# Changing side chains in a minibinder against PagR

The target was the transcriptional repressor PagR from the PVC group of bacteria. Its binding site was a mostly helical surface, rich in methionine, leucine and alanine, with some charged residues and adjoining loops.

Target sequence: MLGGMKTNSTPCPPLVSIADMARMAKVLKLLAHPYRLKIVDILDREKAVPVHTLTQQLRQPQALVSNHLRKMLQAGLVARERRGKEVWYSVGDRRSLTILNCMRAKKGVA

Starting binder, 83 residues: SEALERGGTPEERPAVRLARRIREKRNFRGDLRIILGLLRGFIEEAEEEGDEEMAAHRSEMYDRFAEKLEETLEELAELEALQ

Computed backbone of the complex, before any changes:
């Protein structure tokens, strides 16, 4: 229930409602960190990858990448799934894709 | 322009489609301004913490969203000129 329904009556509601703005702000702050946006970019293009693929593409130590993945997992930005003996990561929160698409800065790429 | 194409269907009258595209661009403009305001605060936070790498990353994000806002303003001006 939105408090004060009069305060959200605009002719063209924004892309992000008040509740969605709070969630978008949380996602934006988590992605406003080196490597986390790059991790989402890799996962979006490759759909799901194991940690070693991320360390290889980022050219960063596995400890650093795993720490980012842990924080992103705790926040729901990524998801993980065991596939045999390996754990695979994928995009969890689709709002991160909205941010990513703006950061790519290419118009007309759908 | 792909987003503009998705905003229209064959059944919509051209004037209705144009008005909807303008409304959607105005909404996006507003959202971008909100995002830029949030990023400015995140940059200031990183600067106060002395985290130069974080501040630089957040500044790069700001620049990318600022570029998107400039693009949106140009597209909106073109669409509004067609009304």
């Amino acid at each position: 229930m939105l408090g004060g329904m009069k305060t959200n009556s605009t002719p063209c509601p924004p892309l992000v409602s008040i509740a969605d703005m709070a969630r978008m702000a949380k996602v934006l702050k988590l992605l406003a960190h080196p490597y986390r946006l790059k991790i989402v970019d890799i996962l979006d293009r490759e759909k799901a990858v194991p940690v070693h693929t991320l360390t290889q593409q980022l050219r960063q130590p596995q400890a650093l990448v795993s720490n980012h993945l842990r924080k992103m997992l705790q926040a729901g930005l990524v998801a993980r799934e065991r596939r045999g003996k390996e754990v695979w990561y994928s995009v969890g929160d689709r709002r991160s894709l909205t941010i990513l698409n703006c950061m790519r800065a290419k118009k007309g790429v759908a | 322009s792909e987003a503009l194409e998705r905003g229209g269907t064959p059944e919509e009258r051209p004037a209705v489609r144009l008005a909807r595209r303008i409304r959607e661009k105005r909404n996006f403009r507003g959202d971008l301004r909100i995002i830029l305001g949030l990023l400015r605060g995140f940059i200031e936070e990183a600067e106060e913490e002395g985290d130069e790498e974080m501040a630089a990353h957040r500044s790069e994000m700001y620049d990318r969203f600022a570029e998107k806002l400039e693009e949106t303003l140009e597209e909106l001006a073109e669409l509004e000129a067609l009304q």

All structures here were predicted, and every outcome came from comparing computed interfaces rather than from measurement.

At the start, the binder's first helix laid I35, L38, L39 and F42 against target L28, while its E45 formed a salt bridge with target K29. The second helix covered the target's A32, H33 and P34 and reached across to I99, C102 and M103. Each candidate was built on the best design so far and compared with it.

## H57→F

In the H57→F variant, the predicted interaction with the target was greatly strengthened. The histidine, on the binder's second helix, had rested against target A32, H33 and P34, and phenylalanine kept those partners as the binder shifted. A nonpolar ring probably suited the alanine and proline better, since burying histidine takes its nitrogens away from water. F57 was carried forward.

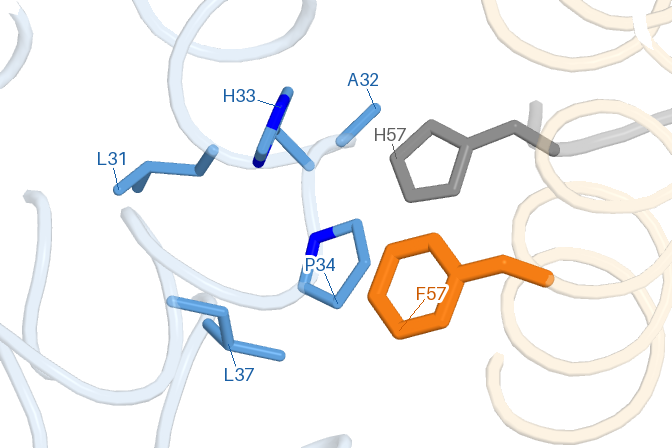
H57→F beside target A32, H33 and P34, with the old side chain in gray, the new one in orange and target residues in blue. Only one of the repeated predictions is pictured each time, with dashes for its possible hydrogen bonds; some don't hold up in repeat predictions, and the text doesn't count them.

## D31→F

The model said D31→F left the interface about as strong as before. On the first helix, aspartate had only grazed target P14 and L15. Phenylalanine lay against target L15, M24 and T98, and in the shifted pose binder I35 reached target M24 and binder K68 reached target C102. The added contacts brought no clear benefit, and the change was not kept.

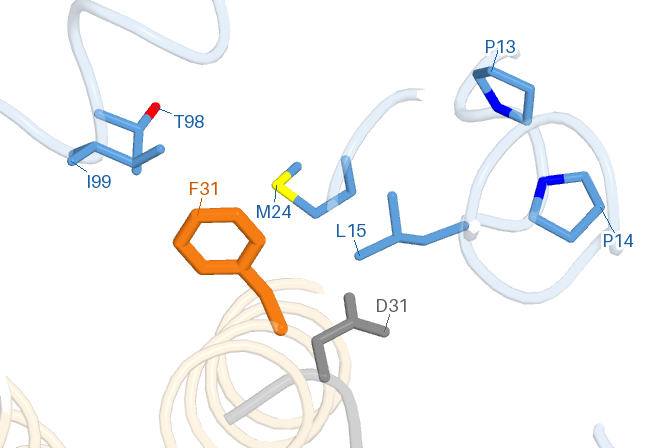
D31→F with target P14, L15, M24 and T98.

## M61→W and R64→I

Introducing M61→W and R64→I into the second helix sharply lowered the binder's predicted affinity. M61 had touched target A32 and M103, while R64 lay against M103 and hydrogen-bonded to its backbone. This candidate could not be placed reliably, so its new contacts were unknown. Tryptophan may have been too bulky, and an isoleucine side chain cannot donate a hydrogen bond, but neither change could be blamed alone. Both were dropped.

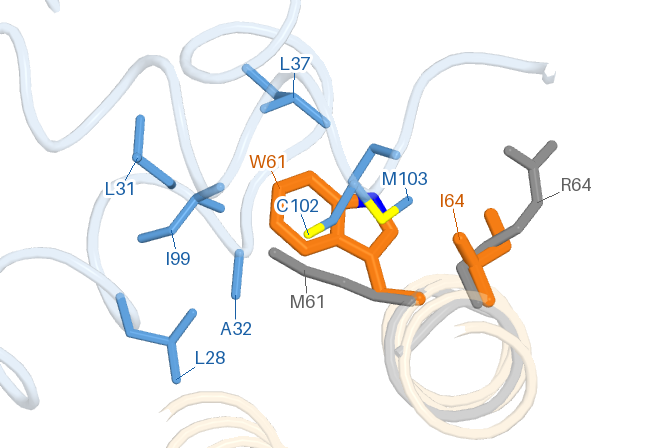
M61→W and R64→I laid onto the earlier design's pose, near target A32, C102 and M103.

## L38→V and F42→L

Carrying L38→V and F42→L, the candidate was predicted to be a weaker binder than the best design so far. Both first-helix positions kept their target partners, A25 and L28 for position 38, and L28 and K29 for position 42. However, the binder moved and its E45 lost the salt bridge to target K29. That loss, or looser packing by the smaller side chains, may explain the result. Neither change was kept.

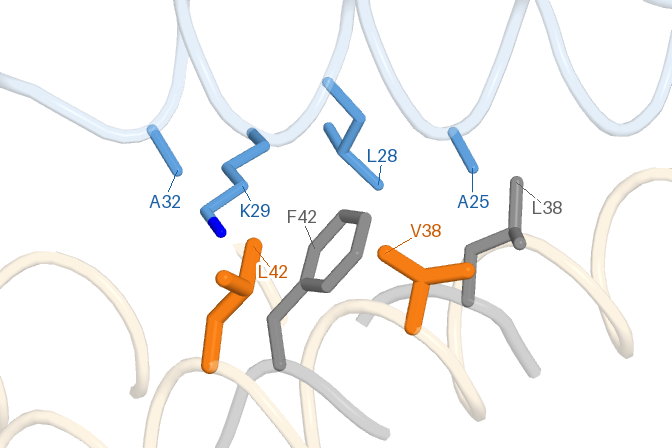
L38→V and F42→L with target A25, L28 and K29.

## R20→Q

Under R20→Q, computed affinity for the target held steady. The pose shifted, but neither arginine nor glutamine at this first-helix position made a lasting target contact, so the positive charge apparently mattered little. R20 stayed.

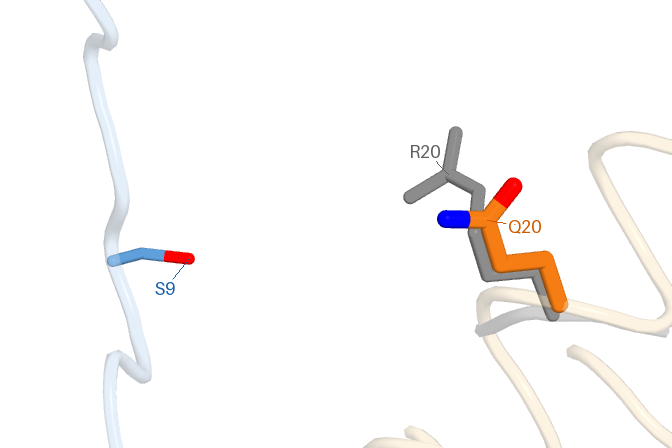
R20→Q with target S9.

## E11→V

In the E11→V variant, the modelled interaction was preserved. This binder loop position had no stable contact with the target as either glutamate or valine. The binder shifted and its L38 picked up target M24, without a clear gain, so E11 was retained.

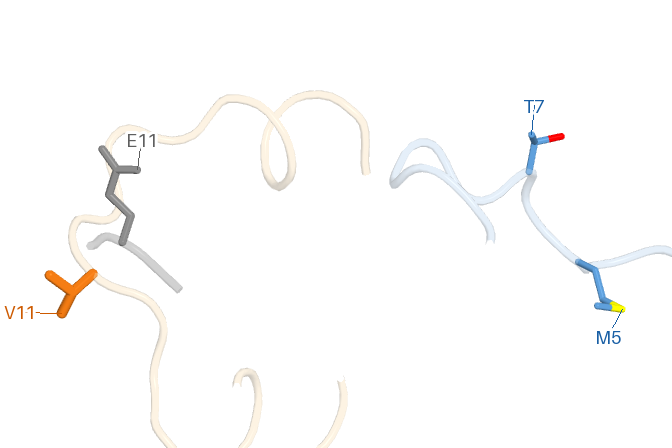
E11→V with target M5 and T7.

## R64→W

According to the model, R64→W greatly weakened the interface. In a shifted pose, tryptophan still leaned on target M103 and also touched K106, but arginine's hydrogen bond to the M103 backbone was gone. Backbone carbonyls near the end of a helix often lack partners, and a long, flexible arginine can reach them. The large ring probably could not make up for that bond, and R64 stayed.

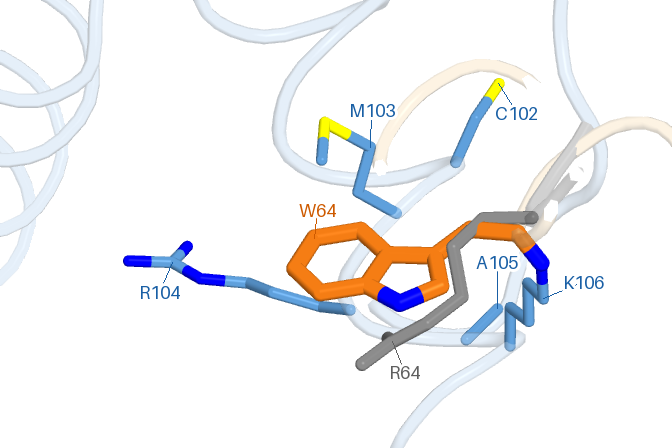
R64→W with target C102, M103 and K106.

## E24→L

Introducing E24→L into the first helix kept the binder's predicted affinity about the same. Neither side chain engaged the target consistently, so the added hydrophobic surface presumably had nothing there to bury itself against. The change was set aside.

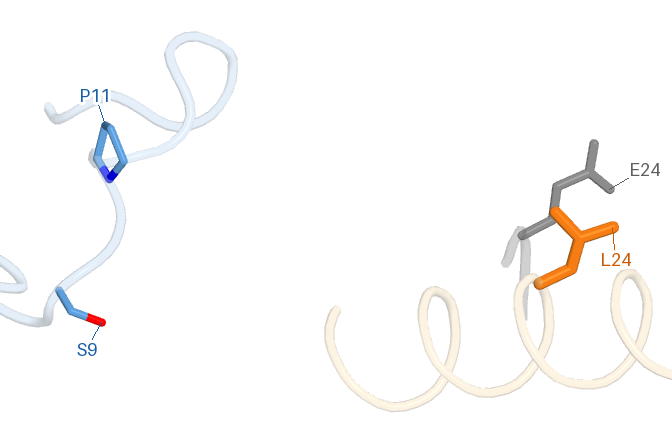
E24→L with target S9 and P11.

## R23→Y

Carrying R23→Y, the candidate was expected to bind much like the best design so far. Although the pose moved, tyrosine found no regular target partner from this part of the first helix, just as arginine had found none. It was not kept.

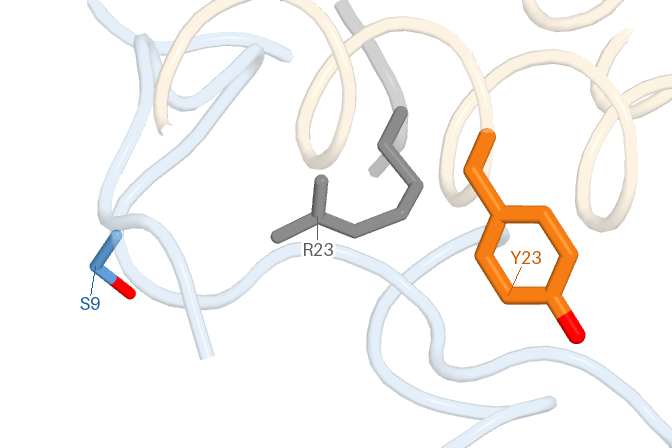
R23→Y with target S9.

## R13→K and R23→P

Under R13→K and R23→P, predicted affinity stayed level. Binder position 13, in a loop, and position 23, in the first helix, had no persistent target contacts before or after. Proline often disrupts helices, so this result was no assurance about the stability of the fold. Both arginines were retained.

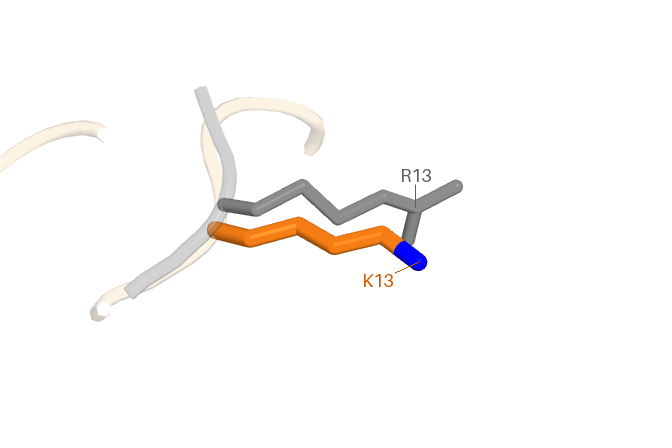
R13→K with the old binder laid onto the new pose and no target residue close enough to be drawn.

## I35→W and L38→V

In the variant with I35→W and L38→V, the computed interaction was essentially unchanged. Isoleucine had touched target L28, whereas tryptophan spread over M24, L28, T98 and I99. Valine kept leucine's contacts with target A25 and L28. As the pose shifted, binder F65 met target L28 and binder K68 met target C102. A gain from one change may have offset a loss from the other, or both may have been neutral. Neither was carried forward.

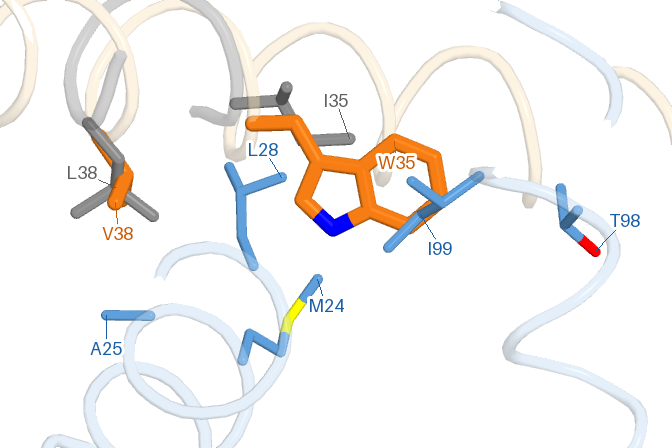
I35→W and L38→V with target M24, A25, L28, T98 and I99.

## I34→F and I35→S

The model said I34→F and I35→S together strengthened the interface. On the first helix, I34 had lacked a steady partner, but F34 reached target M21 and M24, whose flexible, sulfur-containing side chains generally fit well against aromatic rings. S35 only brushed target M24 and L28, giving up isoleucine's firmer contact with L28.

The binder also settled differently, bringing its D31, F65 and K68 against target M24, L28 and C102, respectively. The ring may have supplied new packing while the small serine allowed the movement, but their contributions were not separated. Both changes were carried forward alongside F57.

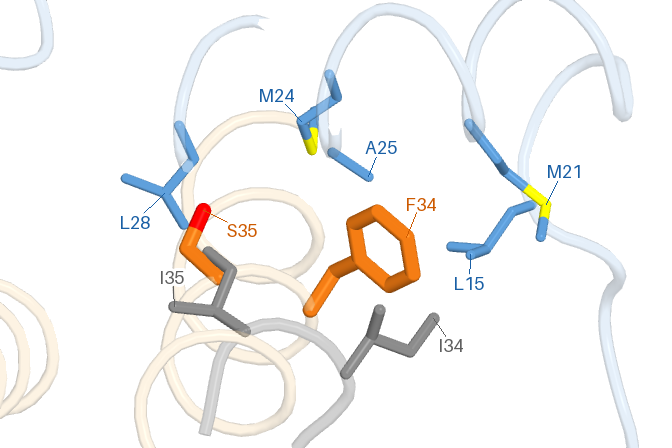
I34→F and I35→S with target M21, M24 and L28.

## E45→Y

Introducing E45→Y lowered the binder's predicted affinity by a large margin. Glutamate on the first helix had paired with the positive charge of target K29, a salt bridge that neutral tyrosine cannot form. Losing it was a plausible cause, although the model gave no trustworthy arrangement in which to inspect the tyrosine. E45 stayed.

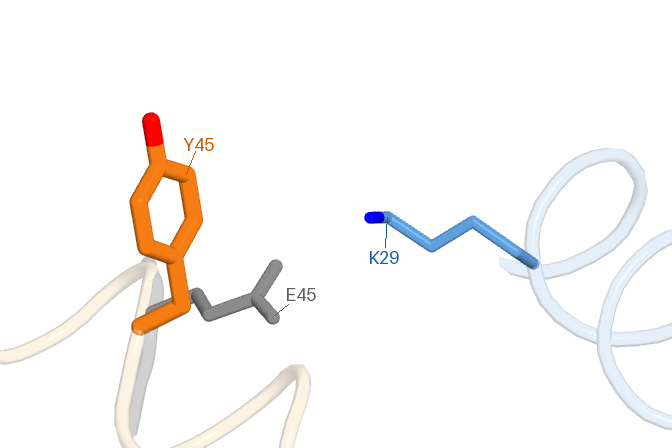
E45→Y laid onto the earlier design's pose, beside target K29.

## F65→Y

Carrying F65→Y, the candidate was predicted to bind about as well as the best design so far. Phenylalanine on the second helix had contacted target L28, I99 and C102, while tyrosine kept only C102. The contacts did not explain why this cost so little. F65 was retained.

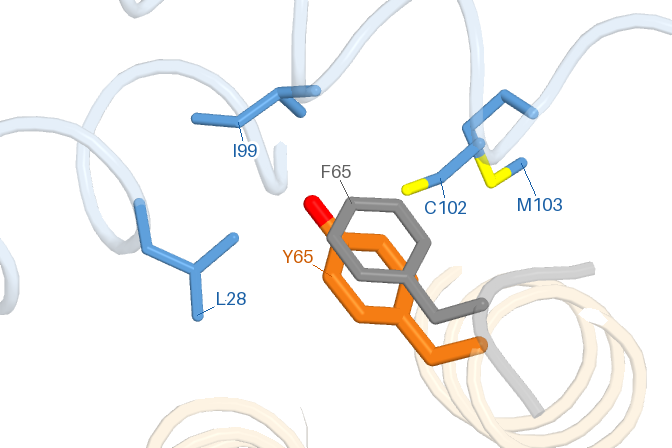
F65→Y with target L28, I99 and C102.

## L39→A

Under L39→A, computed affinity went down. Leucine had reached from the first helix to target L28, and alanine no longer held that contact. Binder F42 gained a contact with target A32, but this apparently did not make up for the thinner hydrophobic cover around L28. L39 stayed.

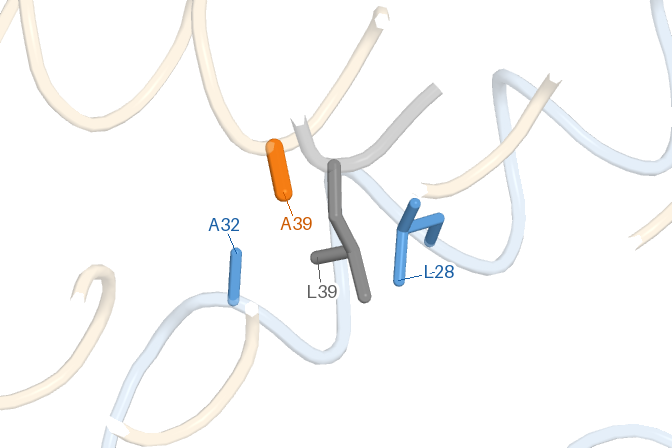
L39→A with target L28 and A32.

## D31→F alongside F34 and S35

In this D31→F variant, the predicted interaction was strengthened. Aspartate had been lying against target M24, a poor neighbor for a charged group. Phenylalanine contacted target C12, M24, T98 and I99. Binder N27 also gained a hydrogen bond to the backbone of target C12 and settled against P13 and P14.

The same change had made no clear difference before F34 and S35 were present. That pair had probably repositioned the helix so that a ring at position 31 fitted this largely nonpolar patch better. F31 was kept.

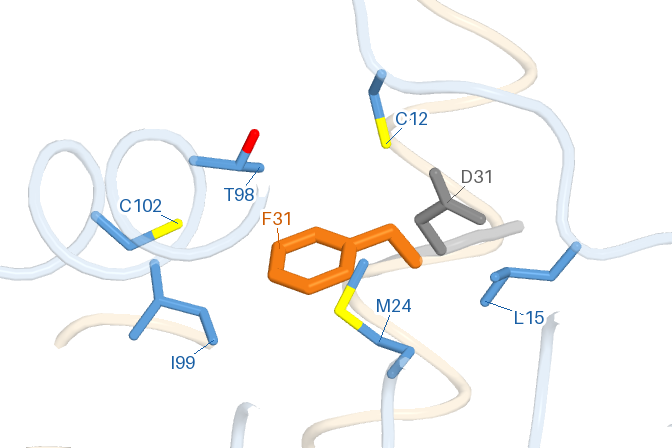
D31→F with target C12, M24, T98 and I99.

## The resulting design

The best design overall combined H57→F, I34→F, I35→S and D31→F. Its interface was modelled with confidence, and it was predicted to bind far better than the start.

Final sequence: SEALERGGTPEERPAVRLARRIREKRNFRGFLRFSLGLLRGFIEEAEEEGDEEMAAFRSEMYDRFAEKLEETLEELAELEALQ

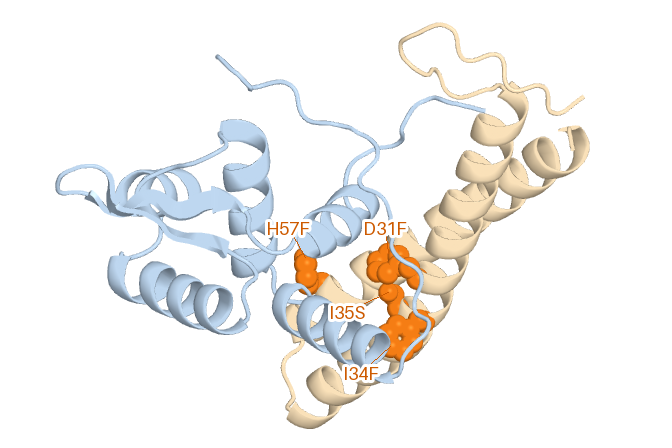
The whole final complex, with the target in pale blue, the binder in pale orange and the side chains that differ from the start as orange spheres.

## What this target wants from a binder

The predictions favored aromatic, nonpolar side chains on the target's hydrophobic patches. Binder F57 covered target A32, H33, P34 and L37. Binder F34, introduced together with a small serine at 35, lay on target M21 and M24, and in that setting F31 helped by spanning target C12, M24, T98 and I99. Around target L28, the predictions preferred leucine to alanine at binder position 39, and the L38 and F42 pair to smaller replacements.

They also favored specific polar partners: binder E45 opposite target K29, and binder R64 donating a hydrogen bond to the backbone of target M103. The changes to avoid were replacing either with an aromatic ring, combining W61 with I64, and trimming the side chains at 39 or at 38 and 42 together. Changes at binder positions 11, 13, 20, 23 and 24, which had no lasting target contact, offered no predicted benefit.